User: The target is a UspA domain-containing protein from Chloroflexota.

Target sequence: MSERILIPLDGSRSSEAAIYQVMNLLCDIKPTETTEIVLLEVIKPLVKHIPVEGGVVDISGEEDELEMMKDNACQYLKETTGKLKLMGVGVSCEVIVSQNGESTADTIIRAEKELNGNLVVMSLPEKHGLKHWTAHHMAETVLDKGSVPVIMVSAHN

Starting nanobody, numbered sequentially: QVQLVESGGGLVQAGGSLRLSCAASGSITRIFRMGWYRQAPGKQRELVAAIDIGGRTKYADSVKGRFTISRDNAKNTVYLQMNSLKPGDTAVYYCNLIASRDGDPEDYWGQGTQVTVSS

The predicted pose of the binder on its target:
């Protein structure tokens, strides 16, 4: 049976902890040759905050800035796949751009359907605080409103 | 907290040269692009030059051939070599960083360094 495991990444060491936990899981359950891992990154279009007299003006980022961010994400994901290819499973990468009004969680949920994902594995930062709470809330949203199971892992090992 | 520290501004005669530098520090997960904007009195802030993490550069038409942007990835530092300076280049020059700390990319700004070109 085919399995497609989605791992959202953002370039941080904490998000990459999910990669190691997926590797540990695959060792324990002995994956089939049809198991595929999809490393994905959500890119939100940039909103620039231009200082002006009396305040700040928010404007949309330029189209070439969005394309630059997509290219950088693609390069990051490709460089990251090397660790997983040693496991003998298929590895692919996807860059997904948020649509108008989408949160990061909404974009991941959309990717579940577009990429035919069966499982999402997300990592949480080790420590309490705003980053940990925000990541936990995002993972809960993906679980509650998405269509597939979510595994949340700690960034420490 | 992200910090951008500019240096290298000053007063120079027309036709002269200056080299600006900007070092980025703090909790940065990923850098996408660094660059320089400038703002003359009574004018809007405008892009001068930018360089992305892959080395691709962009320049304002008014500075092409005179200014060169470069970077040192190990130090998260960007440089702007400004040659053949004109009085019209007089402005406050601001370092700009597009980076992520804990999620979505944002832009960050330095405090600015004054460049004054006398005729």
């Amino acid at each position: 049976m085919s399995e497609r495991i989605l791992i959202p990444l953002d370039g941080s060491r904490s998000s990459e902890a999910a990669i190691y936990q997926v590797m540990n899981l695959l060792c324990d359950i002995k994956p089939t040759e049809t198991t595929e891992i999809v490393l994905l990154e959500v890119i939100k279009p940039l909103v620039k905050h231009i200082p002006v007299e009396g305040g700040v003006v928010d404007i949309s980022g330029e189209e070439d800035e969005l394309e630059m961010m997509k290219d950088n994400a693609c390069q990051y994901l490709k460089e990251t796949t090397g660790k997983l290819k040693l496991m003998g499973v298929g590895v692919s990468c996807e860059v997904i751009v948020s649509q108008n009004g989408e949160s990061t969680a909404d974009t991941i949920i959309r990717a579940e359907k577009e990429l035919n994902g069966n499982l999402v594995v997300m990592s949480l930062p080790e420590k309490h605080g705003l980053k940990h709470w925000t990541a936990h809330h995002m993972a809960e949203t993906v679980l509650d409103k998405g269509s597939v199971p979510v595994i949340m892992v700690s960034a420490h090992n | 907290q992200v910090q951008l520290v500019e240096s290298g501004g000053g007063l120079v005669q027309a036709g002269g040269s200056l080299r600006l530098s900007c070092a980025a520090s703090g909790s940065i997960t990923r850098i996408f692009r660094m660059g320089w904007y400038r703002q003359a009195p009574g004018k809007q802030r405008e892009l001068v030059a930018a360089i992305d993490i892959g080395g691709r550069t962009k320049y304002a038409d008014s500075v092409k051939g005179r200014f060169t942007i470069s970077r040192d990835n190990a130090k998260n530092t960007v440089y702007l070599q400004m040659n053949s300076l004109k009085p019209g280049d007089t402005a406050v020059y601001y370092c700009n960083l597009i980076a992520s700390r804990d999620g979505d990319p944002e832009d960050y700004w330095g405090q600015g360094t004054q460049v004054t070109v006398s005729s």

Reply: All structures and outcomes here come from computed predictions, not from measurements.

User: What's R30K/R33Q/G54K/D104K likely to do to binding?

Reply: Likely diminish it greatly. The variant has no reliable pose. In the starting design, our baseline, binder R30, R33 and D104 form salt bridges with target E41, E65 and K44. Glutamine cannot keep the second, and lysine would turn the third into a repulsion.

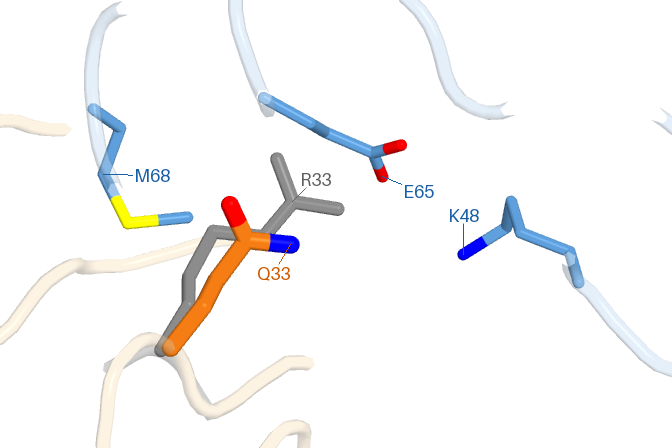
R33Q overlaid near target K48, E65 and M68, with the old side chain gray, the new one orange and target residues blue. These views use one predicted model apiece and draw its polar contacts as dashes; the description keeps to bonds found in a majority of the models.

User: Would T29S/F32Y/D107S hurt the binder's grip on the target?

Reply: No, predicted binding holds steady, so the baseline stays. In CDR1, Y32 covers target M68, M69 and N72 as phenylalanine does, while S29 gives up most contact with target G11 and S12. In CDR3, S107 still meets target K48.

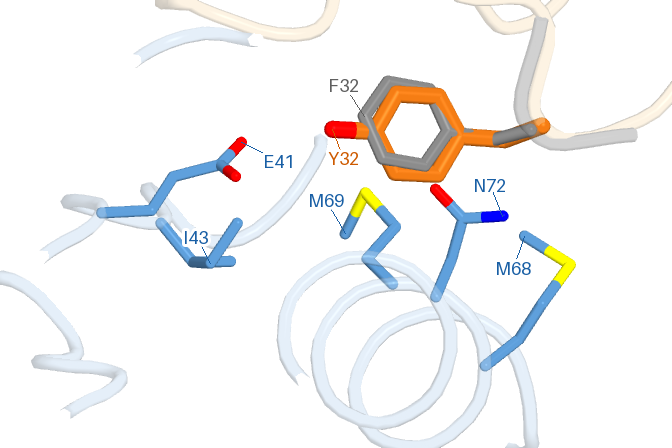
F32Y with target M68, M69 and N72.

User: How's binding affected by F32L/D52V/I53G/D107Q?

Reply: Very negatively, by prediction, with no dependable pose. The edits alter three binder residues resting on the target helix around M68 and N72, and remove a negative charge beside target K48. Their effects cannot be separated.

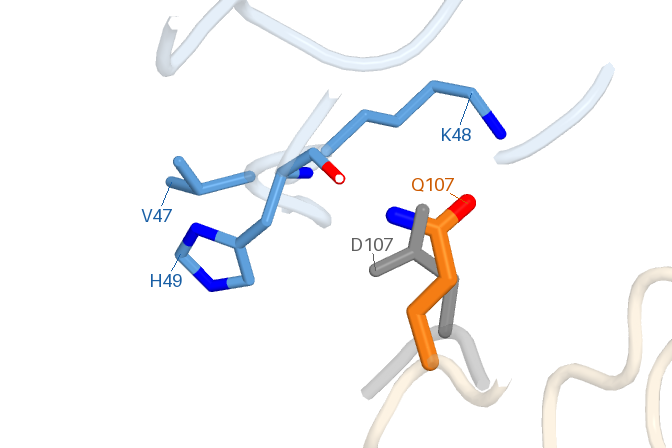
D107Q overlaid near target V47, K48 and H49.

User: How does R33D/I53T/K58H/D102Y compare with the baseline in affinity?

Reply: It is predicted to fall far short, and its placement is uncertain. Binder R33 and K58 pair with target E65 and D64. Aspartate and histidine probably forfeit both salt bridges, with D33 bringing acid against acid.

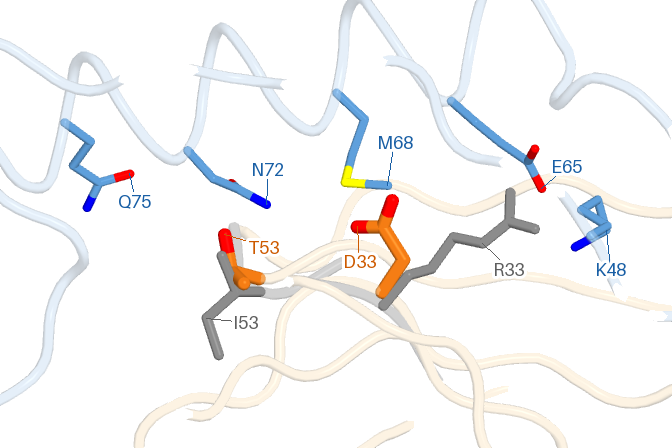
R33D and I53T overlaid near target E65, M68 and N72.

User: What's R33G/D102E/D104V likely to do?

Reply: Likely weaken binding sharply, with no convincing pose. Glycine removes the side chain reaching target E65 and M68, and valine cannot pair with target K44. Those losses seem more serious than lengthening the acid beside target K131.

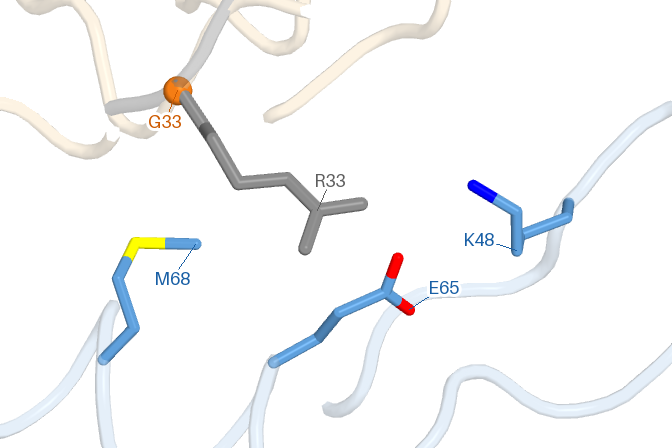
R33G overlaid near target K48, E65 and M68.

User: Would F32L/D52V/E106K hurt the grip?

Reply: Yes, predicted binding is far weaker, and no pose is trustworthy. Binder E106 only grazes target L46 in the baseline. F32L/D52V, beside target M68, has now appeared in two heavy losses, which makes the pair suspect without isolating either edit.

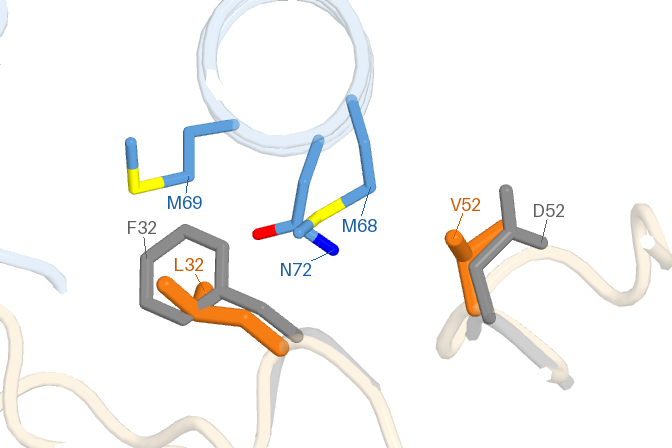
F32L and D52V with target M68, M69 and N72.

User: How's binding affected by F32G/G54N/S100M?

Reply: Positively, in the prediction, and this becomes the baseline. Binder S100 has no stable partner, whereas M100 in CDR3 reaches target I43 and M69. That hydrophobic contact may offset the ring lost at binder position 32. N54 only brushes target N72 and Q75.

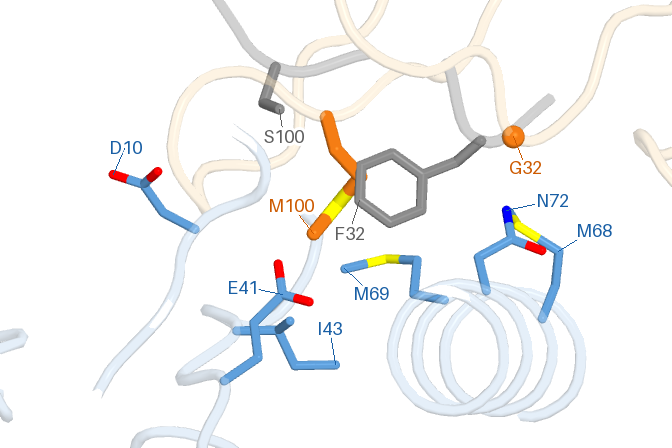
F32G and S100M with target I43, M68, M69 and N72.

User: How does R33F/D52G/I98A compare with the baseline?

Reply: It is predicted to outperform it by a wide margin and becomes the new baseline. Binder R33 gives up salt bridges with target D64 and E65, but F33 lies against target L46, E65, M68 and M69, a largely nonpolar patch that plausibly suits a ring. The smaller A98 still touches target L46 and may leave the ring room. G52, like the aspartate, hardly reaches target M68.

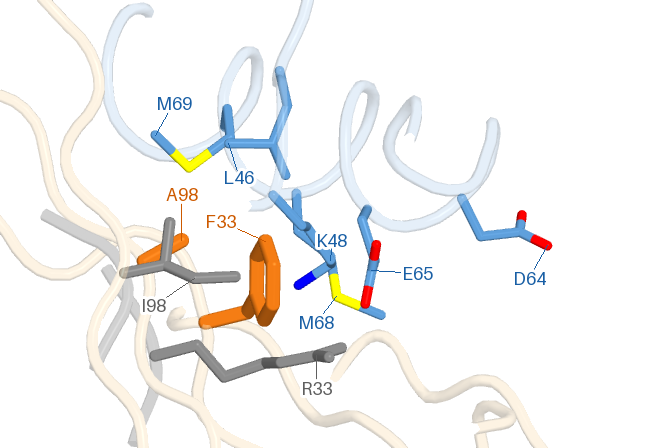
R33F and I98A with target L46, E65, M68 and M69.

User: What's A50M/K58N/A99I/D102Y likely to do to binding?

Reply: Likely diminish it. The binder adopts a different pose, losing the salt bridges from its K58 and D102 to target D64 and K131. Y102 finds new partners, including target P8, L9 and M138, and M50 moves from target M68 to K48, I50 and I59. These contacts apparently do not compensate.

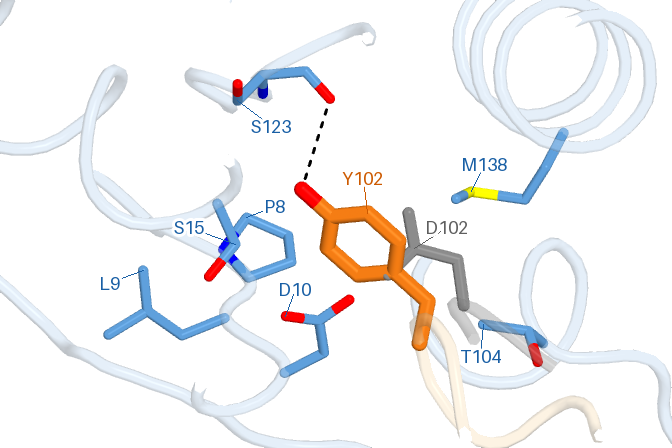
D102Y with target P8, L9, D10 and M138, the old binder overlaid on the new pose.

User: Would F33K/G52M/R56K/D107Q hurt the grip?

Reply: Yes, severely, according to the prediction, which finds no reliable pose. Lysine replaces the binder's ring with a charge in the nonpolar patch, and M52 adds bulk near target M68. Binder R56's salt bridge to target D71 and D107's hydrogen bonds to target H49 are also at risk.

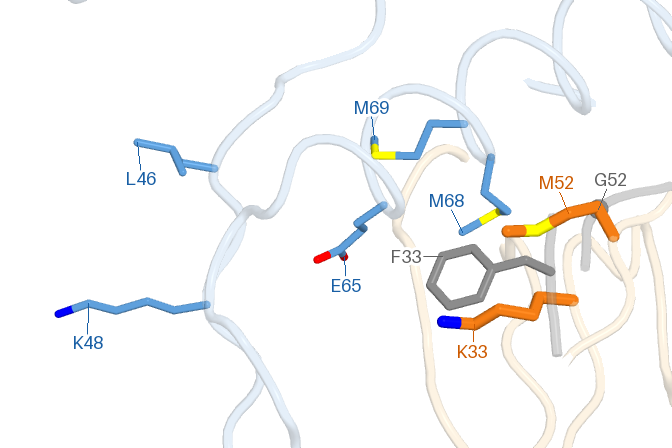
F33K and G52M with target L46, M68 and M69.

User: How's binding affected by I31S/N96R/D104E/D107Y?

Reply: Very negatively, as modelled, and the pose shifts. Binder R96 trades a hydrogen bond to target K48 for a salt bridge with E65, and S31 bonds to target D10 and E41. However, E104 loses target K44, Y107 leaves target K48 and H49, and binder R30 loses target E41. The new bonds seem to cost several established ones.

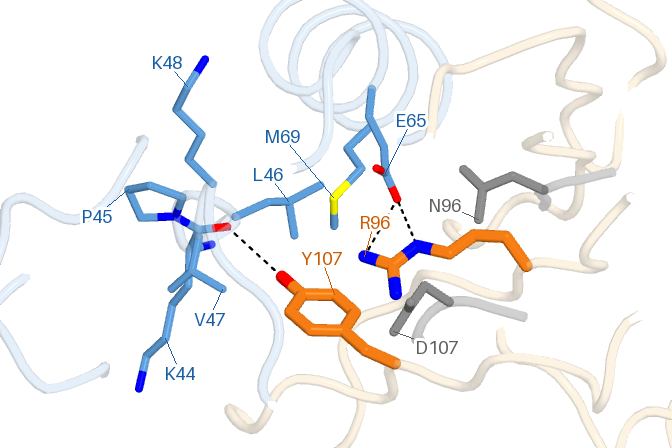
D107Y and N96R with target K44, K48, E65 and M69.

User: How does F33N/I53G/A98V compare with the baseline?

Reply: It falls short in predicted affinity. Binder N33 hydrogen-bonds to target N72 and the backbone of E65, but no longer covers L46 or M69. G53 loses side-chain contact with target N72 and Q75, and V98 keeps only target L46. Polar bonds appear to be a poor substitute for this packing.

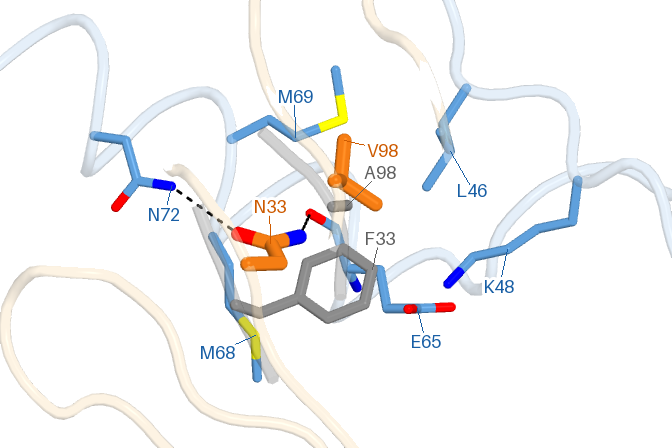
F33N and A98V with target L46, E65, M68, M69 and N72.

User: What's R30K/A50Y/A99W likely to do?

Reply: Likely reduce binding greatly, leaving no credible pose. Binder R30 engages target E41, N72 and Y76, which lysine may not manage without arginine's broad, flat tip. Large rings replacing the alanines near target M68 and M69 could also crowd the interface.

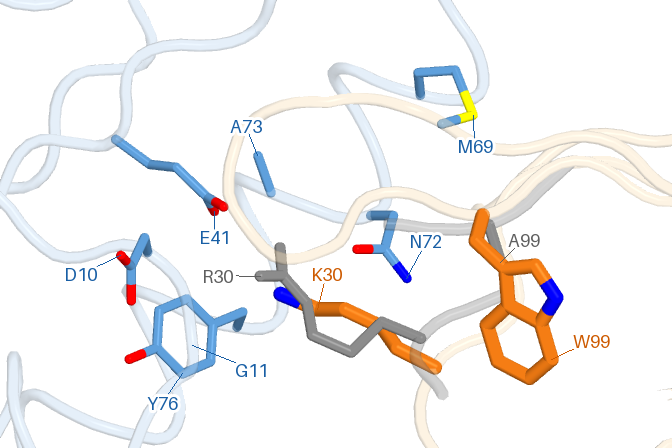
R30K and A99W overlaid near target E41, M69, N72 and Y76.

User: Would R30K/A50E/N96R/G103F hurt the grip?

Reply: Yes, predicted binding drops steeply, with no settled pose. E50 puts a charge beside target M68, R96 brings positive charge toward target K48, and F103 may disturb the CDR3 backbone's hydrogen bond with target D10. R30K again accompanies a large loss, though never alone.

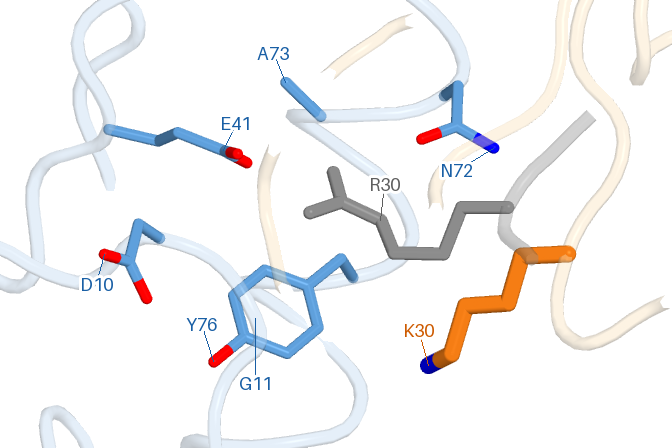
R30K overlaid near target E41, N72 and Y76.

User: How's binding affected by I31V/R56L/D107N?

Reply: Negatively, by prediction. Binder V31 keeps the backbone bond to target N72. L56 still touches target D71 but cannot form arginine's salt bridge, and N107 swaps bonds to target H49 for one to the backbone of V47. The lost charges are plausible causes.

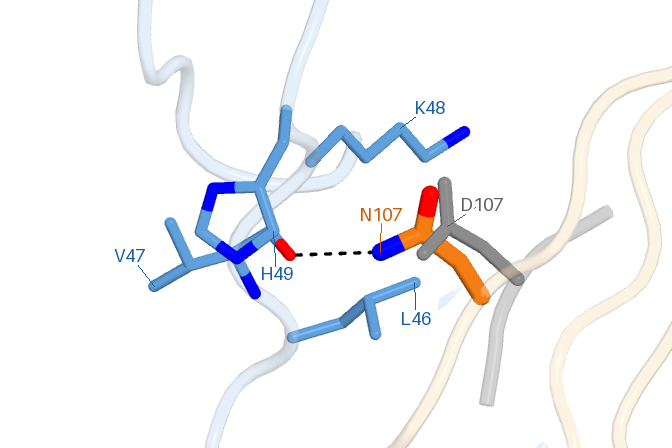
D107N with target V47, K48 and H49.

User: How does G32F/I53T/T57S/M100S compare with the baseline?

Reply: It outperforms it in predicted affinity and becomes the baseline. Binder F32 returns to target M69 and N72, apparently making up for M100's lost contacts. In CDR2, T53 replaces nonpolar contact with a hydrogen bond to target N72, and neighbouring N54 gains one to target D71. S57 remains peripheral. No single edit can take the credit.

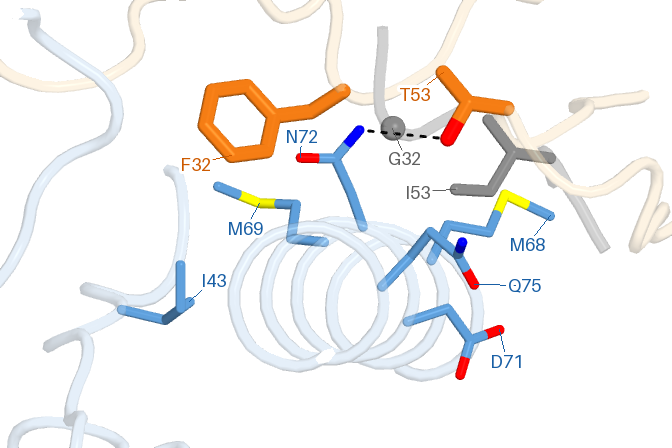
G32F and I53T with target M69, D71 and N72.

User: What's N54K/R56I/D104K likely to do to binding?

Reply: Likely diminish it greatly. Binder K54 drops the hydrogen bond to target D71 and touches Q75 instead, I56 loses the salt bridge to D71, and K104 loses target K44. Breaking these polar links together probably explains the fall.

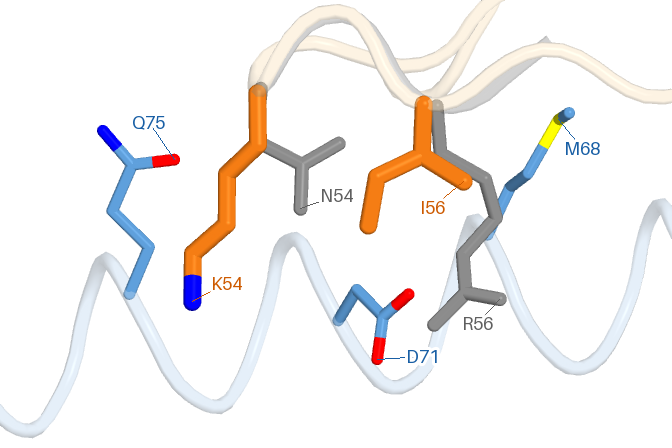
R56I and N54K with target M68, D71 and Q75.

User: Which design comes out best, and what does this target want?

Reply: The best carries R33F/D52G/I53T/G54N/T57S/I98A relative to the start. It has a confidently modelled interface and far better predicted binding.

Final sequence: QVQLVESGGGLVQAGGSLRLSCAASGSITRIFFMGWYRQAPGKQRELVAAIGTNGRSKYADSVKGRFTISRDNAKNTVYLQMNSLKPGDTAVYYCNLAASRDGDPEDYWGQGTQVTVSS

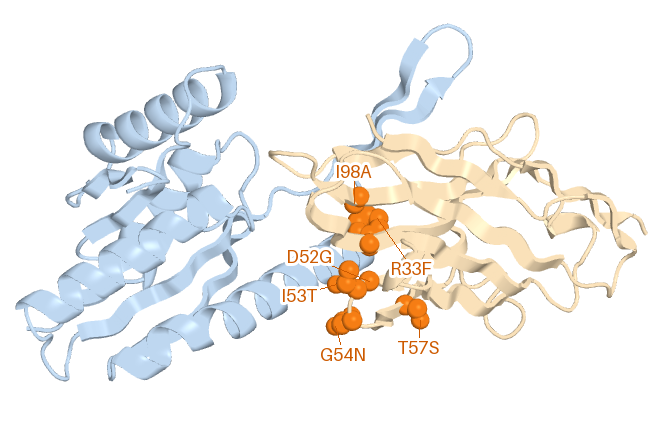
The final complex, with the target pale blue, the binder pale orange and side chains that differ from the start as orange spheres.

The predictions favor a hydrophobic centre over target L46, M68 and M69, with phenylalanine at binder 33, supported by F32 and small residues at 50, 52 and 98. Position 32 is more tolerant, since tyrosine and glycine also appear in competitive variants.

Around that centre, they favor matched charges: binder R30, R56 and K58 against target E41, D71 and D64, and binder D102 and D104 against target K131 and K44. Binder T53 and N54 add hydrogen bonds to target N72 and D71, while N96, D107 and framework Y37 and W109 hold the target strand at K48 and H49.

They disfavor giving up the ring at binder 33, adding bulk at 50, 52 or 99, and replacing R30, R56 or D104, even with the same charge. Since every variant combines several edits, these preferences remain inferences.